Design review of a nanobody against excisionase

The target was excisionase from Bacillota, or possibly one domain of it: MAKSIEDLSTKFLLTFEESSIYFGIGKNKLRNMANYSNTPPDWVVHNGNKTLIKRVLLEKYLLNAETI

The starting nanobody (VHH), numbered sequentially rather than by an antibody scheme, was: DVQLVESGGGLVQPGGSLRLSCAASGFTFSSYIMGWFRQAPGKEREFIGAINRSGSFAYYAISERGRFTISRDNSKNTLYLQMNSLRPEDTAVYYCAAVKSLYYSPYEPYYYDYWGQGTLVTVSS

Backbone model:
């Protein structure tokens, strides 16, 4: 199901697919960023076998990054 | 001394486009996250969007997605705001702002260290 940017902006946790739509960043790139080190970033949540993204924390991370 | 100077404001018809510039001096521009805000009369400053230090990622207020584009040219110490499909409700004074690092949300004007004086955009209908 396609979700609007407006709908995604109300969610605290996003999937990689949702995050790709919301941030305009490729899904594989987001997965690589999330898995770069053995310690997950603060914007990553593991829920069983699923990995979810804390939307607001990823916003802050991306704005503070030198480049992506 | 730090200075941010917006330019490019003016009168434009609904449906029109306008490109704003923000010239920076007195600090290392490439080390700062830059933002655009606007303030209509009688309203609080409203976040439009922000761009990271290299310009590789820009984040926009949801209401502005698809119409506005933020870019920067670090070799010219200049921040840009391209505004398309302008509407009368876009009438406001537009401000650029700078912050070295974001420890909190980018939406709140309080967290930005430096501000320009603003440029007026009027969209008449």
């Amino acid at each position: 199901m396609a979700k609007s940017i407006e709908d995604l902006s109300t969610k605290f946790l996003l999937t990689f697919e949702e995050s790709s739509i919301y941030f305009g960043i490729g899904k594989n790139k987001l997965r690589n960023m999330a898995n770069y080190s053995n310690t997950p970033p603060d914007w990553v949540v593991h829920n069983g076998n699923k990995t979810l993204i804390k939307r607001v924390l990823l916003e802050k991370y991306l704005l503070n990054a030198e480049t992506i | 001394d730090v200075q941010l100077v917006e330019s490019g404001g003016g009168l434009v018809q609904p449906g029109g486009s306008l490109r704003l510039s923000c010239a920076a001096s007195g600090f290392t521009f490439s080390s700062y996250i830059m933002g655009w805000f606007r303030q209509a009369p009688g309203k609080e400053r409203e976040f439009i969007g922000a761009i990271n230090r290299s310009g590789s990622f820009a984040y926009y207020a949801i209401s502005e997605r698809g119409r506005f584009t933020i870019s920067r040219d670090n070799s010219k110490n200049t921040l840009y705001l391209q505004m398309n499909s302008l509407r009368p409700e876009d009438t406001a004074v537009y401000y650029c702002a700078a912050v070295k690092s974001l420890y909190y949300s980018p939406y709140e004007p309080y967290y930005y260290d430096y501000w320009g004086q603003g440029t007026l955009v009027t969209v008449s209908s």

All structures and binding outcomes described here were predicted by computation, and none was measured.

Round 1 made V99I+Y103K in the binder's CDR3. V99 had no lasting contact with the target, and Y103 only grazed the target's K60. Modeling suggested that, with these substitutions, the binder gained affinity, and the variant became the template, the base for further substitutions. I99 and K103 were no more engaged than their predecessors, but elsewhere the binder's S54 gained a hydrogen bond to target T67, and its Y107 settled against target E59. The benefit may have been indirect, through loop shape, and could not be assigned to either substitution.

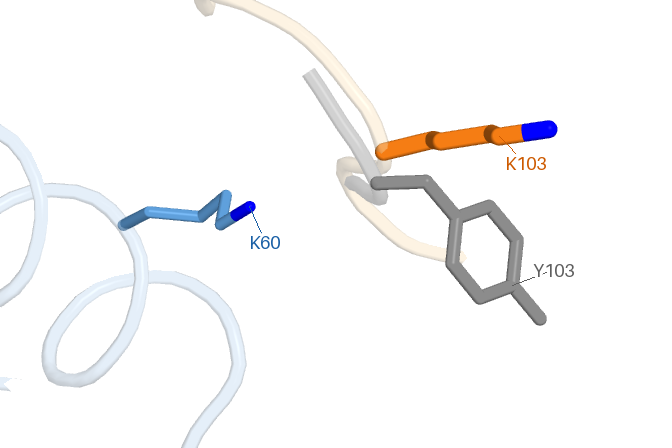
Y103K beside target K60, with the old side chain in gray, the new one in orange and the target residue in blue. These views use one predicted model apiece and draw its polar contacts as dashes; the description keeps to bonds found in a majority of the models.

Round 2 tried A50T+Y107P. A50 in CDR2 rested against the target's L63, while Y107 in CDR3 lay against and hydrogen-bonded to its E59. This form of the binder was predicted to grip the target far less tightly, and it was dropped. No reliable bound arrangement emerged. A branched threonine may have crowded L63, and proline both lacked the tyrosine's hydroxyl and constrained the backbone, so either could have been responsible.

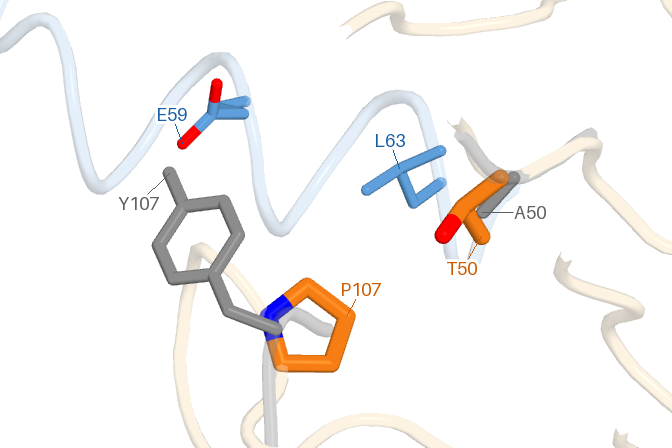
A50T+Y107P with target residues E59 and L63.

Round 3 introduced S101L in CDR3, where serine had only brushed the target's N64. In this variant, the computed bond with the target was stronger than in the template, so S101L was carried forward. Leucine packed against N64, and the binder's R53 and P106 picked up packing against target E66 and E59, respectively. The longer side chain probably reached helix surface that serine had left uncovered, since even a polar residue such as asparagine offers something to lean on.

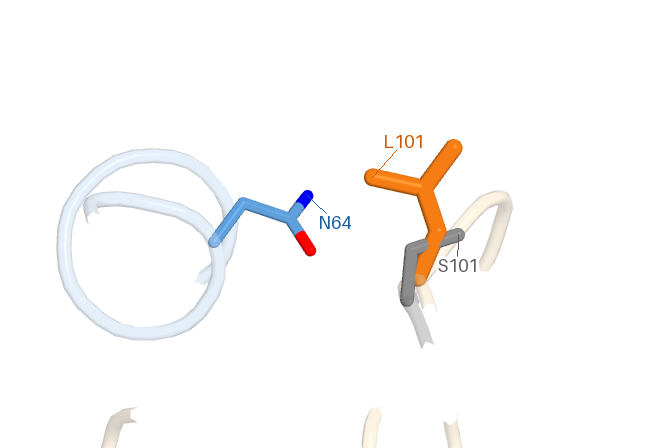
S101L next to target N64.

Round 4 combined L101E+Y107R, replacing the leucine that leaned on target N64 and the tyrosine that bonded to target E59. The pair rendered the modeled binder far less potent at binding, and the template stayed. E101 hardly reached N64. R107 formed a salt bridge with E59 but also came close to the target's positively charged R55, and the binder's Y59 and I62 lost their packing against target F23 and Y22, respectively. Charge repulsion and lost packing plausibly outweighed the salt bridge.

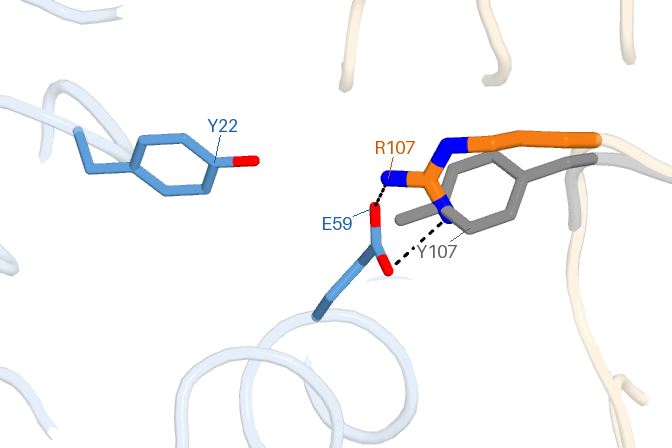
Y107R with target residues Y22 and E59.

Round 5 tested S54T in CDR2. S54 hydrogen-bonded to the backbone of target E66, partly through its own backbone, and both touched and hydrogen-bonded to target T67. Modeling suggested that the binder lost affinity, so serine was kept. Threonine packed against E66 and still bonded to its backbone, but the backbone-to-backbone pairing disappeared, as did the contacts with T67, including those of the binder's S56. Although the binder's N52 gained a bond to the backbone of target L62, the extra methyl group seemed to unsettle a closely fitted turn.

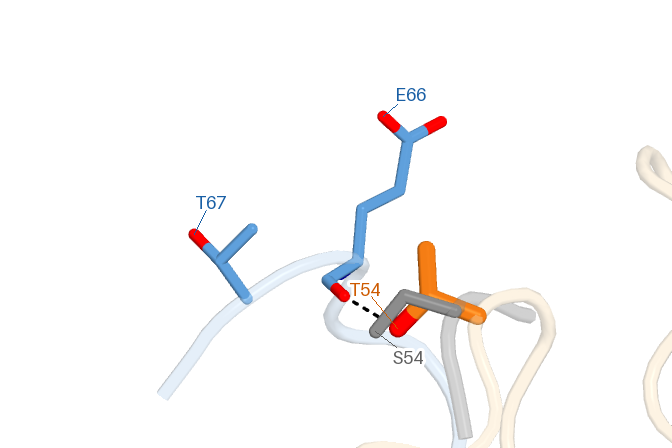
S54T with target residues E66 and T67.

Round 6 made E108Y, at a CDR3 position with no persistent target contact. The E108Y form was predicted to grip the target less tightly and was not kept. Tyrosine found no regular partner on the target either, so the contacts did not explain the loss.

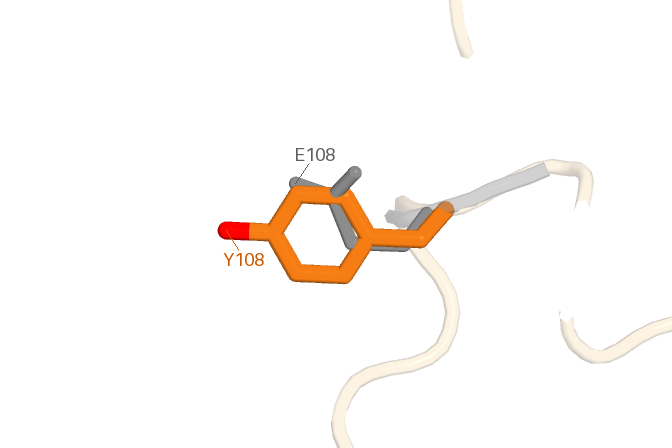
E108Y, with no target residue near enough to be drawn.

Round 7 paired A50F+R53S in CDR2. A50 sat against target L63, while R53 hydrogen-bonded to the backbone of target N64 and lay along E66. In this variant, the expected bond with the target was much weaker than in the template, which was retained. The binder could not be placed with confidence. Phenylalanine may have been too large for the space beside L63, and serine too short to replace arginine's contacts. Crowding at position 50 would also fit round 2, though neither round isolated it.

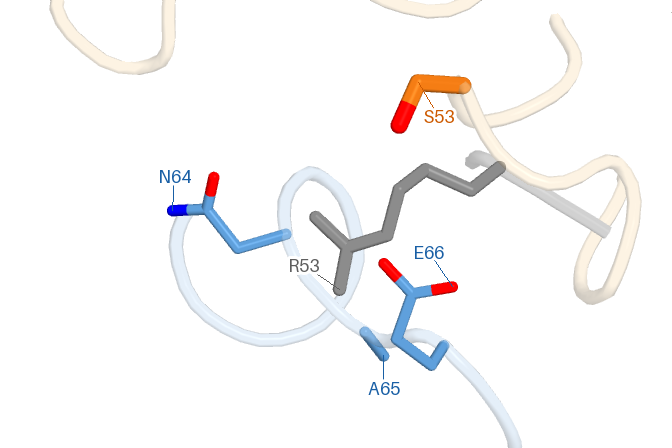
R53S with target residues N64, A65 and E66.

Round 8 brought N52D+Y107F. N52 in CDR2 touched target L63, and Y107 supplied packing and a hydrogen bond to target E59. These substitutions were predicted to render the binder far less potent at binding, and both were discarded. The complex was too uncertain for its contacts to be read. Both changes nearly preserved shape, which pointed to chemistry: aspartate may have put an unpaired charge in the interface, and phenylalanine had no hydroxyl to offer E59.

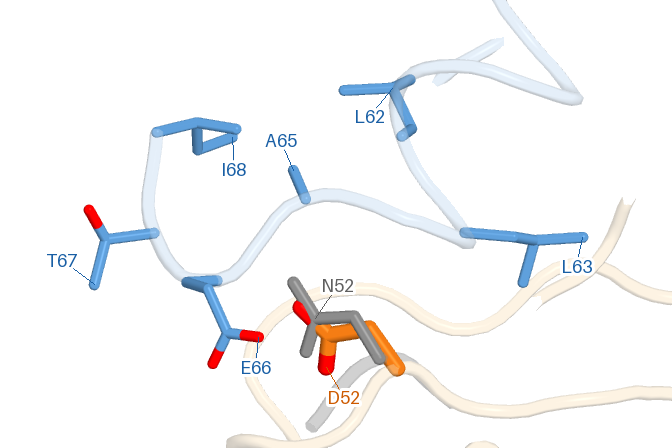
N52D among target residues L62, L63, A65, E66, T67 and I68.

Round 9 tried R53K+K103Y, the latter restoring the starting residue. R53 engaged the target's N64 backbone and E66, and in this template the backbone of K103 hydrogen-bonded to target K60. Modeling suggested that the binder lost affinity, leaving the template unchanged. K53 made only glancing contact with target A65 and E66, as did Y103 with K60. Either lost hydrogen bond could have mattered, and positive charge alone did not preserve the contacts of position 53.

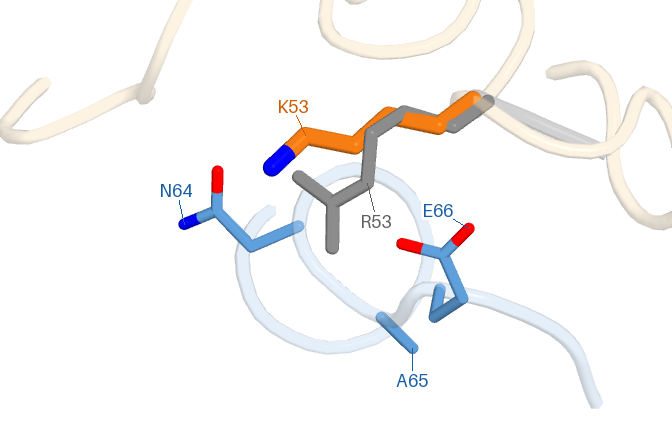
R53K with target residues N64, A65 and E66.

Round 10 made S54R+F57L. S54 held the target's loop at E66 and T67, and F57, also in CDR2, nestled among the target's hydrophobic F23, I25, L62, L63 and I68. This form was computed to grip the target far less tightly and was set aside. It gave no dependable binding geometry. Arginine may not have fitted where even threonine had been unfavorable, and leucine may have covered the hydrophobic patch less fully than a flat ring.

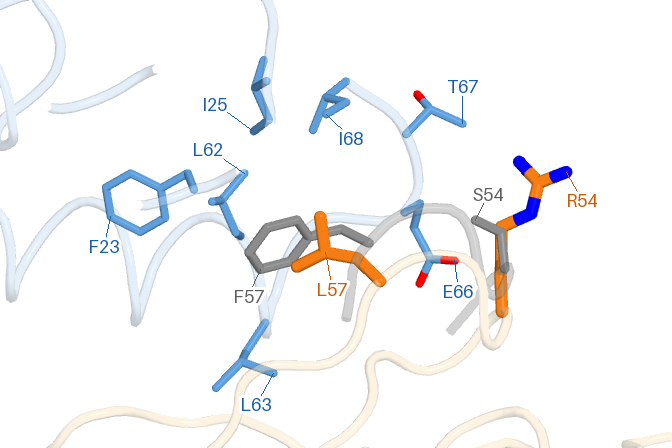
S54R+F57L with target residues F23, I25, L62, L63, E66, T67 and I68.

Round 11 tested Y104W in CDR3, where tyrosine made only light contact with target K60. In the Y104W variant, the predicted bond with the target was about as strong as in the template, and tyrosine stayed. Tryptophan likewise only skimmed K60, so the larger ring apparently found nothing more to hold at this edge of the interface.

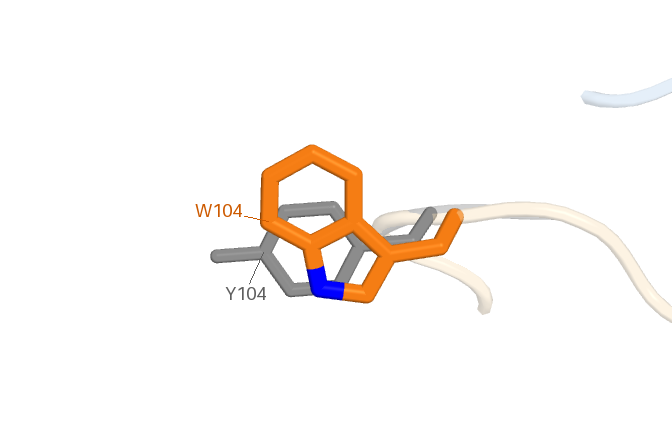
Y104W, with no target residue close enough to be shown.

Round 12 introduced S54A+F57M, again replacing the serine at target E66 and T67 and the phenylalanine in the target's hydrophobic patch. The pair rendered the modeled binder much less potent at binding and was not adopted. No trustworthy complex was obtained. Alanine lacked serine's hydroxyl, and flexible methionine may have been a poor substitute for a rigid ring. Because F57 changed together with S54 here and in round 10, its own share of the losses remained uncertain.

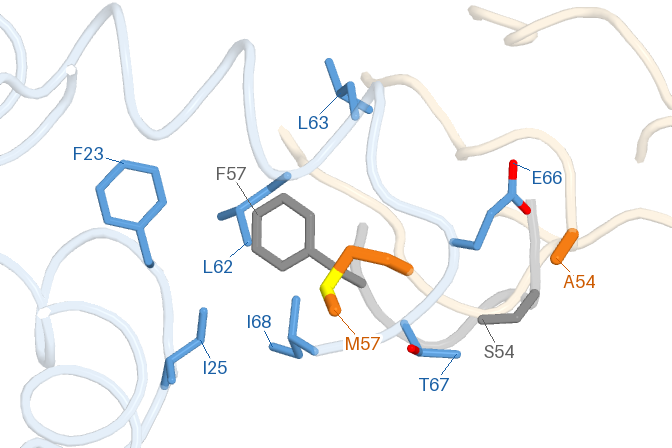
S54A+F57M with target residues F23, I25, L62, L63, E66, T67 and I68.

Round 13 combined I33Y+L101M. I33 in CDR1 lay against target L63 and N64, and L101 also met N64. Modeling suggested that the binder suffered a large loss of affinity, and the template stood. Its position on the target could not be settled. A bulky tyrosine crowding the target's helix was a reasonable guess, but an effect of methionine could not be excluded.

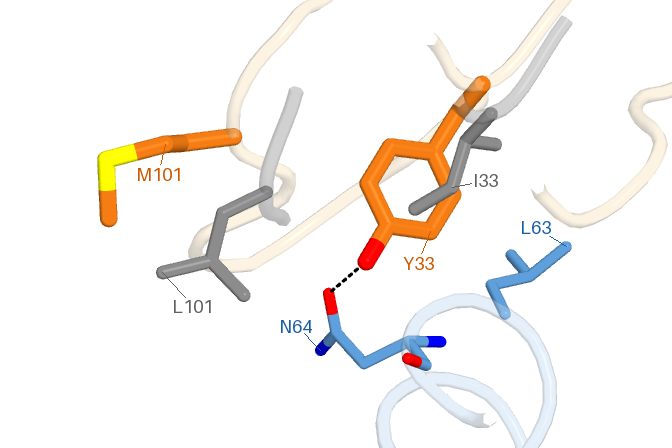
I33Y+L101M with target residues L63 and N64.

Round 14 placed L101E+Y111E in CDR3. L101 rested on target N64, whereas Y111 had no sustained contact. This form was predicted to grip the target about as tightly as the template, which it did not replace. E101 scarcely met N64, E111 remained unengaged, and the binder's P106 lost its packing against target E59. The contacts did not explain why these losses cost so little, although Y111E might have compensated indirectly.

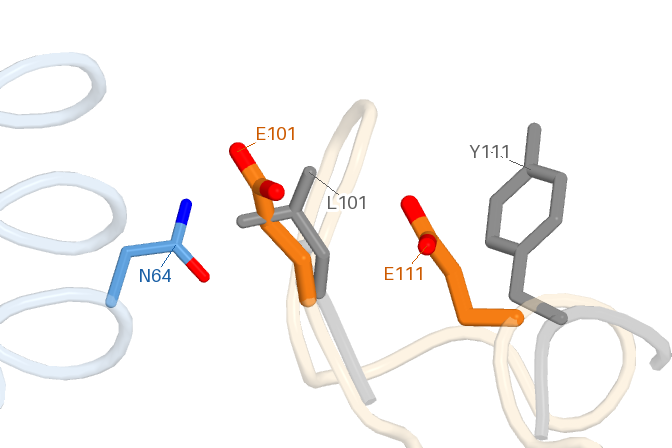
L101E+Y111E with target residue N64.

Round 15 tried L101E+Y107S, exchanging the leucine at target N64 and the tyrosine at target E59. In this variant, the computed bond with the target was weaker than in the template, and it went no further. E101 again only grazed N64, S107 made no stable contact, and the binder's R53 stopped packing against target E66. Since L101E had been tolerated in round 14, losing the tyrosine was the likelier cause. The steeper drop in round 4 suggested that arginine near target R55 was more costly than a short, neutral residue.

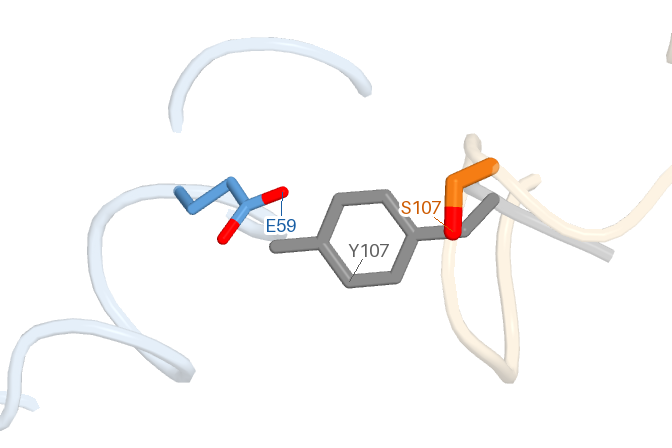
Y107S with target residue E59.

Round 16 made R53Y+Y59L in CDR2. R53 bonded to the target's N64 backbone and touched E66. The binder's Y59 hydrogen-bonded to target Y22 and E59 and packed against both, as well as F23 and L63. The pair was predicted to render the binder more potent at binding, and it became the template. Y53 spread across target N64, A65 and E66, while L59 kept only the packing against E59 and L63. The hydrogen bonds of both old residues were gone, and the binder's I62 and R65 no longer packed against target Y22, nor P106 against E59. Broader aromatic contact at position 53 may have outweighed these losses, but neither substitution was tested alone.

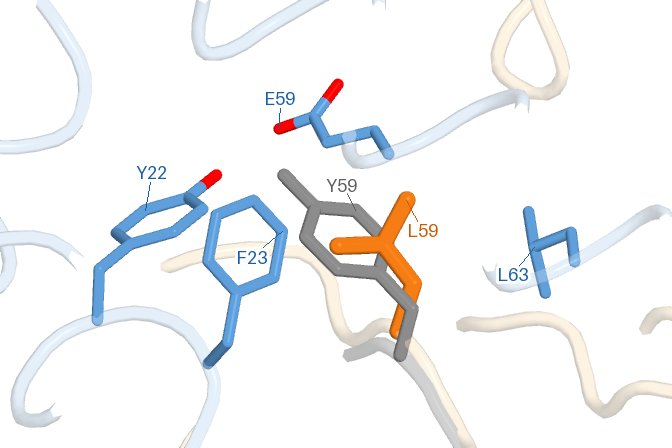
Y59L with target residues Y22, F23, E59 and L63.

The best design overall came from round 16 and carried R53Y+Y59L+V99I+S101L+Y103K. It was predicted to bind far better than the start, with moderate confidence in the modeled interface.

Its sequence was: DVQLVESGGGLVQPGGSLRLSCAASGFTFSSYIMGWFRQAPGKEREFIGAINYSGSFALYAISERGRFTISRDNSKNTLYLQMNSLRPEDTAVYYCAAIKLLKYSPYEPYYYDYWGQGTLVTVSS

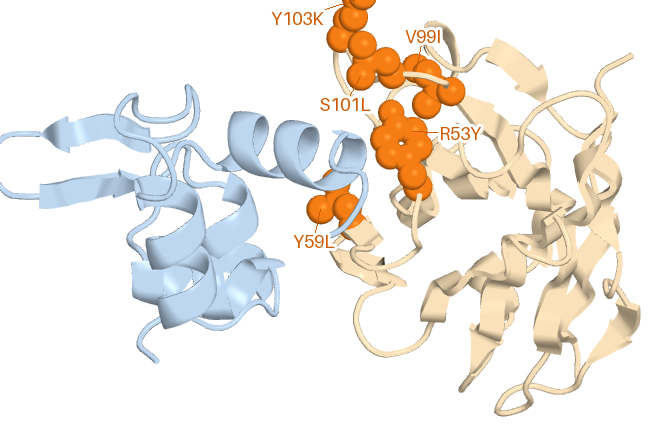
The whole final complex, with the target in pale blue, the binder in pale orange and the side chains that differ from the start as orange spheres.

Taken together, the predictions favored a binder that covered the target's helix around L63 and hydrogen-bonded along its loop from A65 to I68. The binder's I33, A50, N52, L59, L102 and P106 surrounded L63, and the aromatic F57 occupied the adjoining hydrophobic patch. The small, polar S54 and S56 held the loop, with serine preferred even to threonine at 54, and Y107 offered a hydroxyl to target E59. Leucine at binder position 101 helped relative to serine, while Y53 with L59, and I99 with K103, were supported only as pairs. Position 104 tolerated a larger ring.

The predictions argued against tyrosine at binder position 108 and against replacing S54 or Y107, particularly with a positive charge near target R55. On the weaker evidence of paired substitutions, they also disfavored added bulk at 33 or 50, a negative charge at 52 and loss of the ring at 57.